The target is an Extensin family protein from Paroceanicella profunda.

Target sequence: MICDDPRLSGQAVTQIVSAEPGCGIAQPVRVTEVSGVRLSRPITVNCRLASRLADWMEDSAVPAALSLGTELVSVDTVASYSCRPRNNRAGAKVSEHGRGNAVDIAAFNLANGRQVTVLEGWQSGRDRPFLAALHKRACGPFGTVLGPNSDRYHRNHFHLDIAEHSNGAYCR

Starting antibody Fv, with its heavy chain (HC) and light chain (LC) each numbered sequentially: VH: QVQLQQPGAELVKPGASVKLSCKASGYNFKHHGMNWVKQRPGQGLEWIGNVFPHGGITNYNEKFKNKATLTVDTSSSTAYMQLSSLTSDDSAFYYCVRRRVTALDYWGQGTLVTVSA VL: EIVMTQAAPSVPVTPGESVSISCRSSKSLLDKVGDSILNWFLQRPGQSPQLLIYRASKRFSGVPDRFSGSGSETAFTLRTSRVEAEDVGVYYCMQSLQLPHTFGSGTKLELK

Folding the sequences together gives this model.
Amino acid sequence: MICDDPRLSGQAVTQIVSAEPGCGIAQPVRVTEVSGVRLSRPITVNCRLASRLADWMEDSAVPAALSLGTELVSVDTVASYSCRPRNNRAGAKVSEHGRGNAVDIAAFNLANGRQVTVLEGWQSGRDRPFLAALHKRACGPFGTVLGPNSDRYHRNHFHLDIAEHSNGAYCR
Amino acid sequence: QVQLQQPGAELVKPGASVKLSCKASGYNFKHHGMNWVKQRPGQGLEWIGNVFPHGGITNYNEKFKNKATLTVDTSSSTAYMQLSSLTSDDSAFYYCVRRRVTALDYWGQGTLVTVSA
Amino acid sequence: EIVMTQAAPSVPVTPGESVSISCRSSKSLLDKVGDSILNWFLQRPGQSPQLLIYRASKRFSGVPDRFSGSGSETAFTLRTSRVEAEDVGVYYCMQSLQLPHTFGSGTKLELK
């Protein structure tokens, strides 16, 4: 148990310190499993992000798979901590990944053997309703939710971060 | 603490039906599939099927597809299994079991069904 | 369907001994994440089964650390060190990779 949250499996790791303003994590955790759902690659994040991910997993992703008559076994995590500008564009603000506030998820693996990828599934009449519901329900636990309809950089994954916005959650 | 409460015994006549209950407590009922397992006295275990309370979707072992009907009542956190056209081969313990992704983690104490003229 | 085989129907044991119980599957139980989806249960006399091990090697909450699971794909072993009287009962393996879920026939651990 990490972050005093029984839904989270992993371990505390050494503080991440960076000279770059907006980068670093004071008390990072390496998370391997969230609400019974395994992560394909462990993520390095802060506890606030980890707990919001557990909320969304427990309240939305797990039940969505149950509605399909199967179970969510794991998700393919493709990014977490990274100290770089948003979308890797020179001059942009440092990404929420630079504070451990973000995770990128590319796929959902189901116990019936199916894999629903964001890239292909968003274009699929069969899988789009599942992905759209997960995207919509991420709006609330997360302050920023990006996916295939937001821009060319997010065609193959959901970006979920806990940034606070003056006008409420930014979900595209 | 997770608990699955089942009645201890049911005595039924051949050809009749019986509806077995499994009342769940101590967890979010909608977040876990409920499974049913048969065990004849002194014998091994057979998976009958499951029901997912979120949506009510069922999966059956083909062996039991025409014998068992699985349902849920989410308002009372109760799962049900109806066994139809009972014969002596249906005399067994029937367990409800909570599923957590890859495991059957919490078992009820079982209901002994006895089919007797 | 996947056939689960427990070759030994019983294993006699003296308290304090270590014992191993074997289980084989007719197909690989490896899932896409790299875990083998194999469970072990103990059914003590007069009781319902209880989960000991899941994903081949993970101890369930409250299970003593003298129980361990090993193996991958098609061949699995449950070990218990320093057997206690409360460990007497029937041990079942079960695959939950695919439907229908299937159990081994059981291995009875009994005191000499």

However plausible they look, the structures and binding effects described here are predictions, not measurements.

Introducing HC H31M is predicted to raise binding to the target. In CDR-H1, the histidine lies against target E58 and hydrogen-bonds to its backbone. Methionine gives up that bond and only grazes target E58, V62, P63 and L66. A nonpolar side chain may suit this largely hydrophobic patch, though such light contacts explain little. This mutant becomes the reference, the design on which further replacements are made.

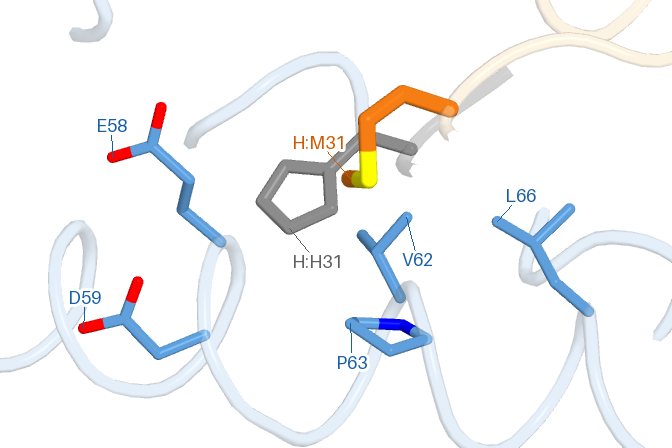
HC H31M is shown with the old side chain in gray, the new one in orange, and target E58, V62, P63 and L66 in blue. In every panel, a dashed line is a polar contact in that particular model; only those that persist from model to model count as bonds in the text.

The HC H54I replacement is thought to leave the antibody better able to bind the target. This CDR-H2 histidine rests on P63 and L66 of a target helix and hydrogen-bonds to target S67. Isoleucine loses the bond but sits against all three residues, suggesting that an aliphatic fit matters more here than the polar link. HC I54 joins HC M31 in the reference.

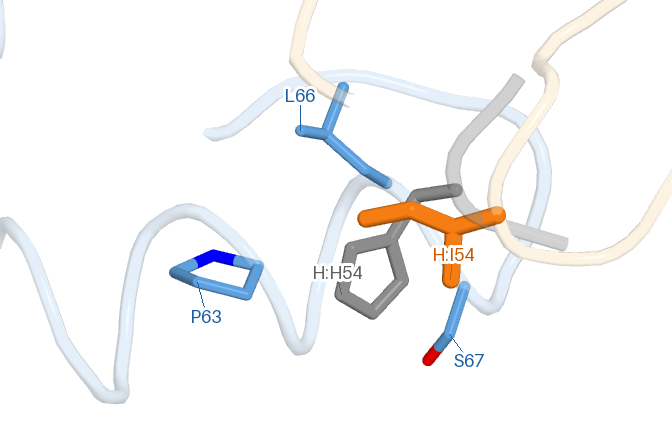
HC H54I is shown beside target P63, L66 and S67.

Versus the reference, HC V101I with LC D31W is predicted to bind far worse. In CDR-H3, isoleucine keeps valine's backbone hydrogen bond to target E71 and its contact with target V73, and also reaches target G36. In CDR-L1, tryptophan trades a salt bridge with target R38 for contacts with target V73, N109, L110 and G113. The lost charge pair is a plausible cause, but neither replacement is tested alone. Both are dropped.

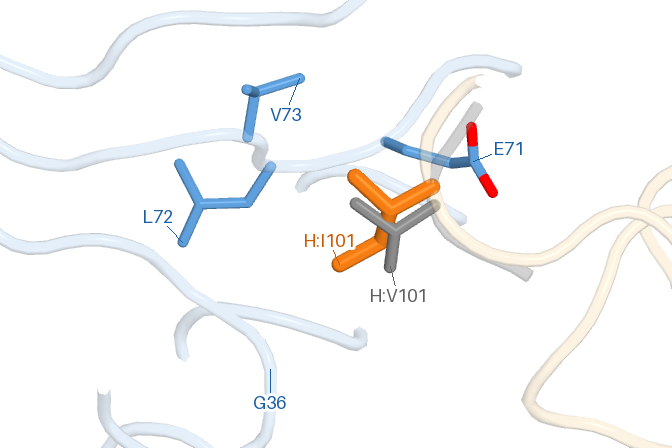
HC V101I is shown with target G36, E71, L72 and V73.

For HC R99Q with HC A103R, the model output is improved binding. At HC position 99 in CDR-H3, glutamine stays against target E71, with a hydrogen bond in place of arginine's salt bridge. HC position 103 makes no lasting target contact as either alanine or arginine. The contacts do not explain the gain, and neither replacement can take the credit alone. Both enter the reference.

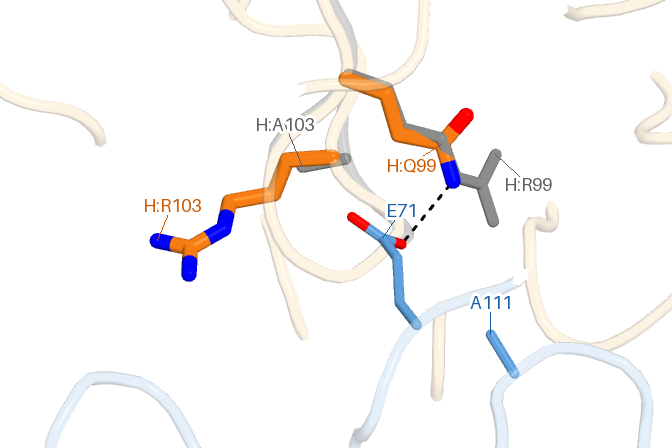
HC R99Q and HC A103R are shown with target E71 and A111.

The computed binding call for HC V101H with LC D31Y is a large loss. Histidine keeps the backbone bond to target E71 and adds hydrogen bonds to the backbone of target G36 and L72. Tyrosine gives up the salt bridge to target R38, lying instead against target V73 and N109 and bonding to the backbone of target L110 and R114. Nearby, HC T102 gains a contact with target A111 and LC L97 a backbone bond with target G113, but HC Q99 and HC T102 lose their bonds to target E71. The new contacts apparently cannot make up for those lost at target R38 and E71, though the blame cannot be divided between the replacements. The reference stands.

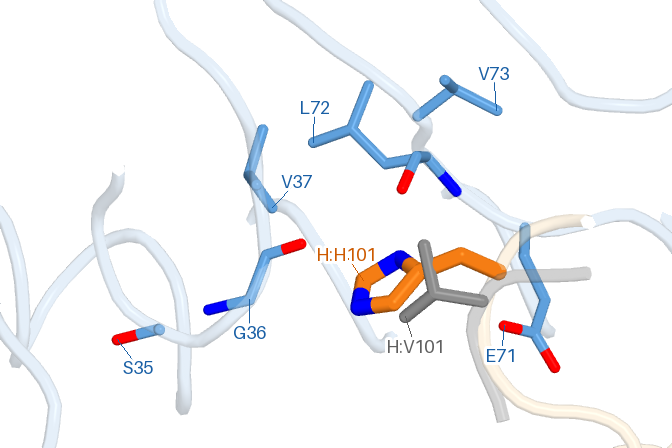
HC V101H is shown among target G36, E71, L72 and V73.

Introducing HC N59T is expected to lower binding sharply. The CDR-H2 asparagine hydrogen-bonds to the backbone of G69 in a target loop, whereas threonine, probably too short to reach, makes no stable contact. HC M31 and HC I54 also lose touch with target P63, and HC Q99 loses its bond to target E71, so the asparagine may help seat the whole heavy chain. It stays.

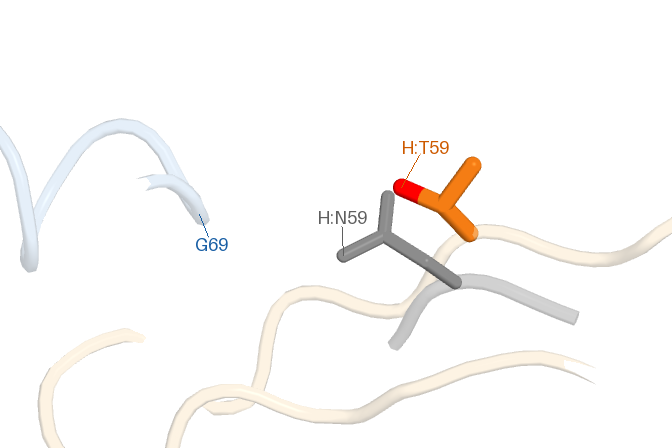
HC N59T is shown next to target G69.

The mutant combining HC F52V and LC D35M is thought to be far less able to bind the target. In the reference, the CDR-H2 phenylalanine spans target L66, G69, T70 and E71, while the CDR-L1 aspartate forms a salt bridge with target R38. The mutant cannot be placed reliably on the target, so its contacts are unknown. Losing the broad ring, the charge or both could be responsible, and neither replacement is kept.

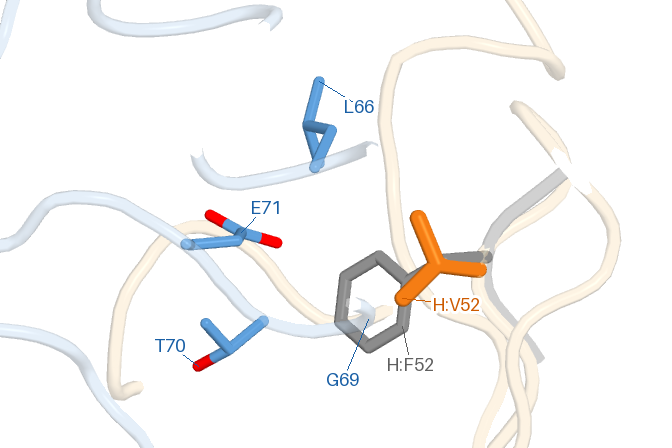
HC F52V is shown with target L66, G69, T70 and E71.

Versus the reference, LC D35T is modelled to bind about equally well. Threonine remains against target R38 and exchanges the salt bridge for a hydrogen bond. A neutral polar group seems sufficient here, perhaps because LC D31 still offers a negative charge. With no clear gain, the reference keeps LC D35.

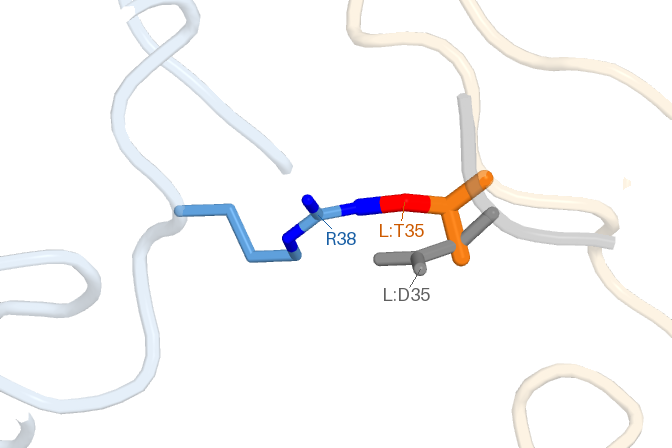
LC D35T is shown beside target R38.

For HC I54F, the model output is severely impaired binding. Phenylalanine touches target P63, L66 and S67 just as isoleucine does, but other residues change partners. HC M31 leaves target P63 and HC Q99 lets go of target E71, while LC L99 picks up target N112. The bulky ring may push the antibody out of its earlier position, so HC I54 is retained.

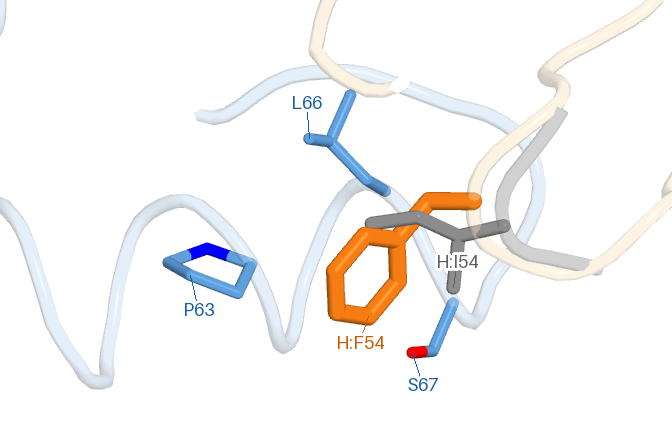
HC I54F is shown with target P63, L66 and S67.

The predicted binding call for HC I54H with LC K32G is a large loss. The pair removes the isoleucine from the target helix and a CDR-L1 lysine that lies against target N109 and Q115. No trustworthy bound structure emerges. Histidine has already fared worse than isoleucine at HC position 54, and glycine may add to the cost by loosening its loop, but its share is unknown. Neither is carried forward.

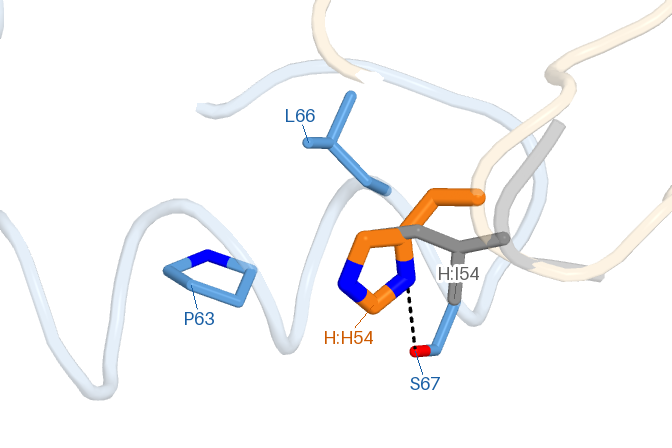
HC I54H is shown near target P63, L66 and S67.

Introducing HC I57W is predicted to lower binding. In CDR-H2, tryptophan preserves isoleucine's contacts with target L68 and G69 and adds a hydrogen bond to the backbone of target S67. Across the interface, however, LC K32 slips away from target N109. Accommodating the large ring may cost more than the new bond returns, and the reference is unchanged.

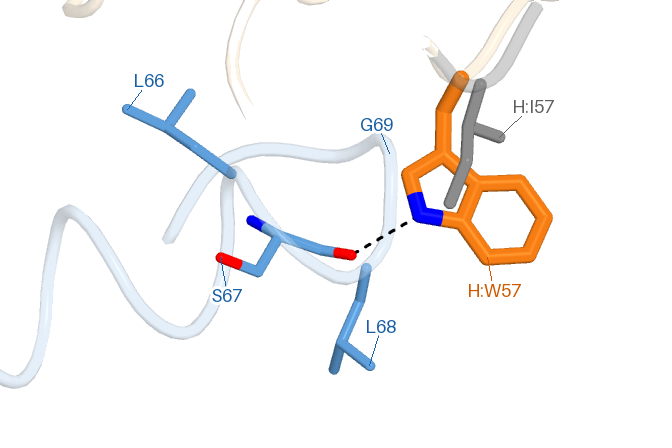
HC I57W is shown alongside target L66, S67, L68 and G69.

The LC L97N mutant is thought to be about as able to bind the target as the reference. Both leucine and asparagine merely brush target A111 from CDR-L3, which probably explains why polarity matters so little here. The leucine stays.

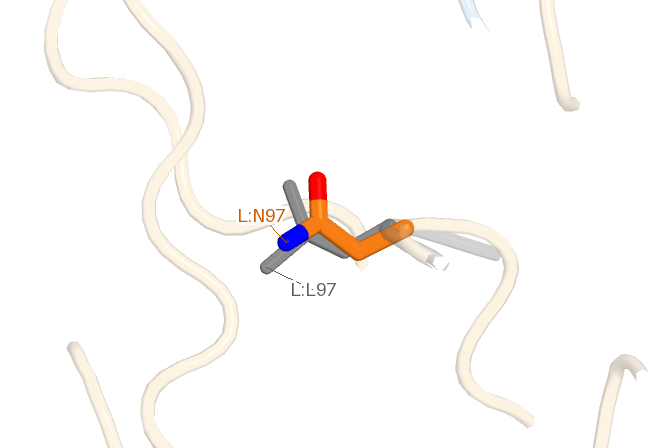
LC L97N is shown with no target residue near enough to be drawn.

Versus the reference, HC G55S is predicted to bind better. The CDR-H2 glycine hardly reaches target S67, whereas serine settles against it. The small side chain probably fills a gap beside the helix, and it is adopted into the reference.

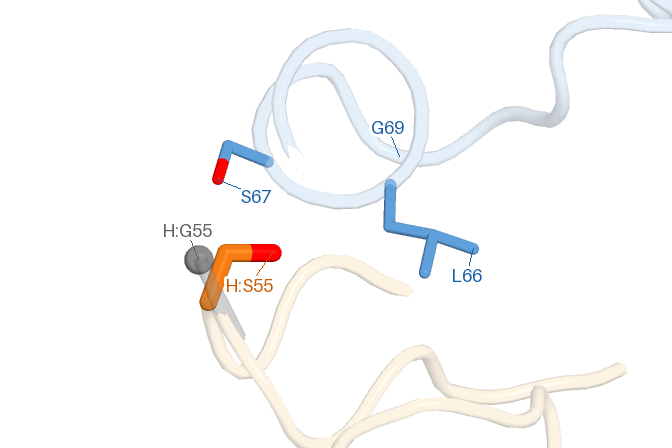
HC G55S is shown with target L66, S67 and G69.

For HC M31F, the model output is essentially unaltered binding. In the current reference, methionine rests on target P63 and L66. Phenylalanine does the same, although HC V101 loses contact with target G36. This site appears to accept either hydrophobic shape, and methionine is retained.

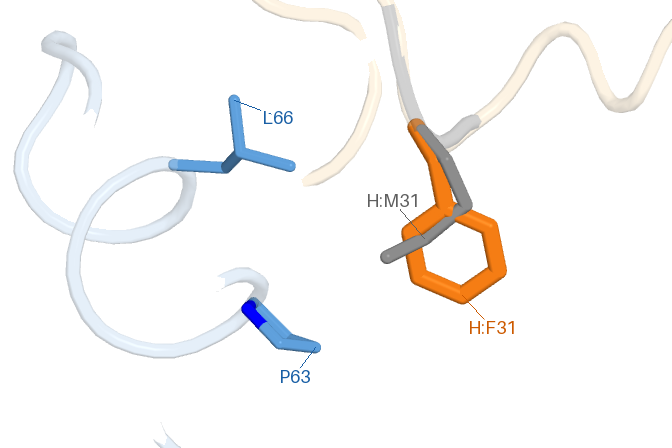
HC M31F is shown beside target P63 and L66.

The best design overall carries HC H31M, H54I, G55S, R99Q and A103R with an unchanged LC. It is predicted to bind far better than the starting antibody, and its interface is modelled with confidence.

Final sequence: VH: QVQLQQPGAELVKPGASVKLSCKASGYNFKMHGMNWVKQRPGQGLEWIGNVFPISGITNYNEKFKNKATLTVDTSSSTAYMQLSSLTSDDSAFYYCVRQRVTRLDYWGQGTLVTVSA VL: EIVMTQAAPSVPVTPGESVSISCRSSKSLLDKVGDSILNWFLQRPGQSPQLLIYRASKRFSGVPDRFSGSGSETAFTLRTSRVEAEDVGVYYCMQSLQLPHTFGSGTKLELK

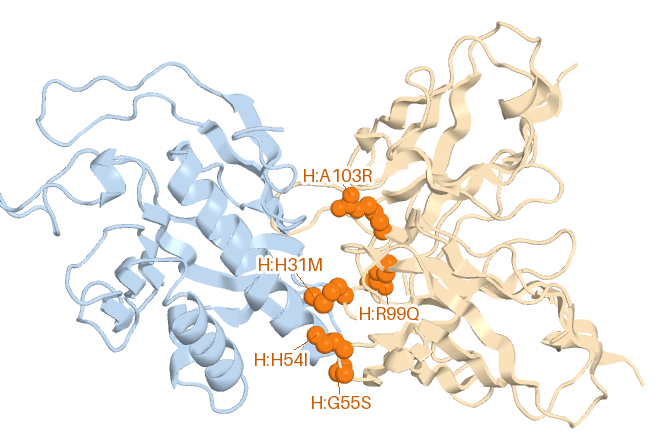
The final complex is shown with the target in pale blue, the antibody in pale orange, and side chains that differ from the start as orange spheres.

Against the target helix around P63 and L66, the predictions favor hydrophobic side chains of suitable size: methionine or phenylalanine at HC 31, and isoleucine at HC 54 and HC 57, with a small serine at HC 55 meeting target S67. Along the adjoining target loop, they favor keeping HC N59 for its bond to the G69 backbone, and HC Q99, in the company of HC R103, for its bond to E71. The backbones of HC V101 and HC T102 also hold target E71.

Around target R38, the favored arrangement has an aspartate at LC 31 and either aspartate or threonine at LC 35, while LC R55 pairs with target E33. HC F52, HC V101, LC D31 and LC K32 all look worth preserving, though the evidence for each comes only from paired replacements. The predictions argue against rings at HC 54, tryptophan at HC 57, threonine at HC 59, and enlarging HC 101 while making LC 31 aromatic, even where a bigger side chain offers new contacts.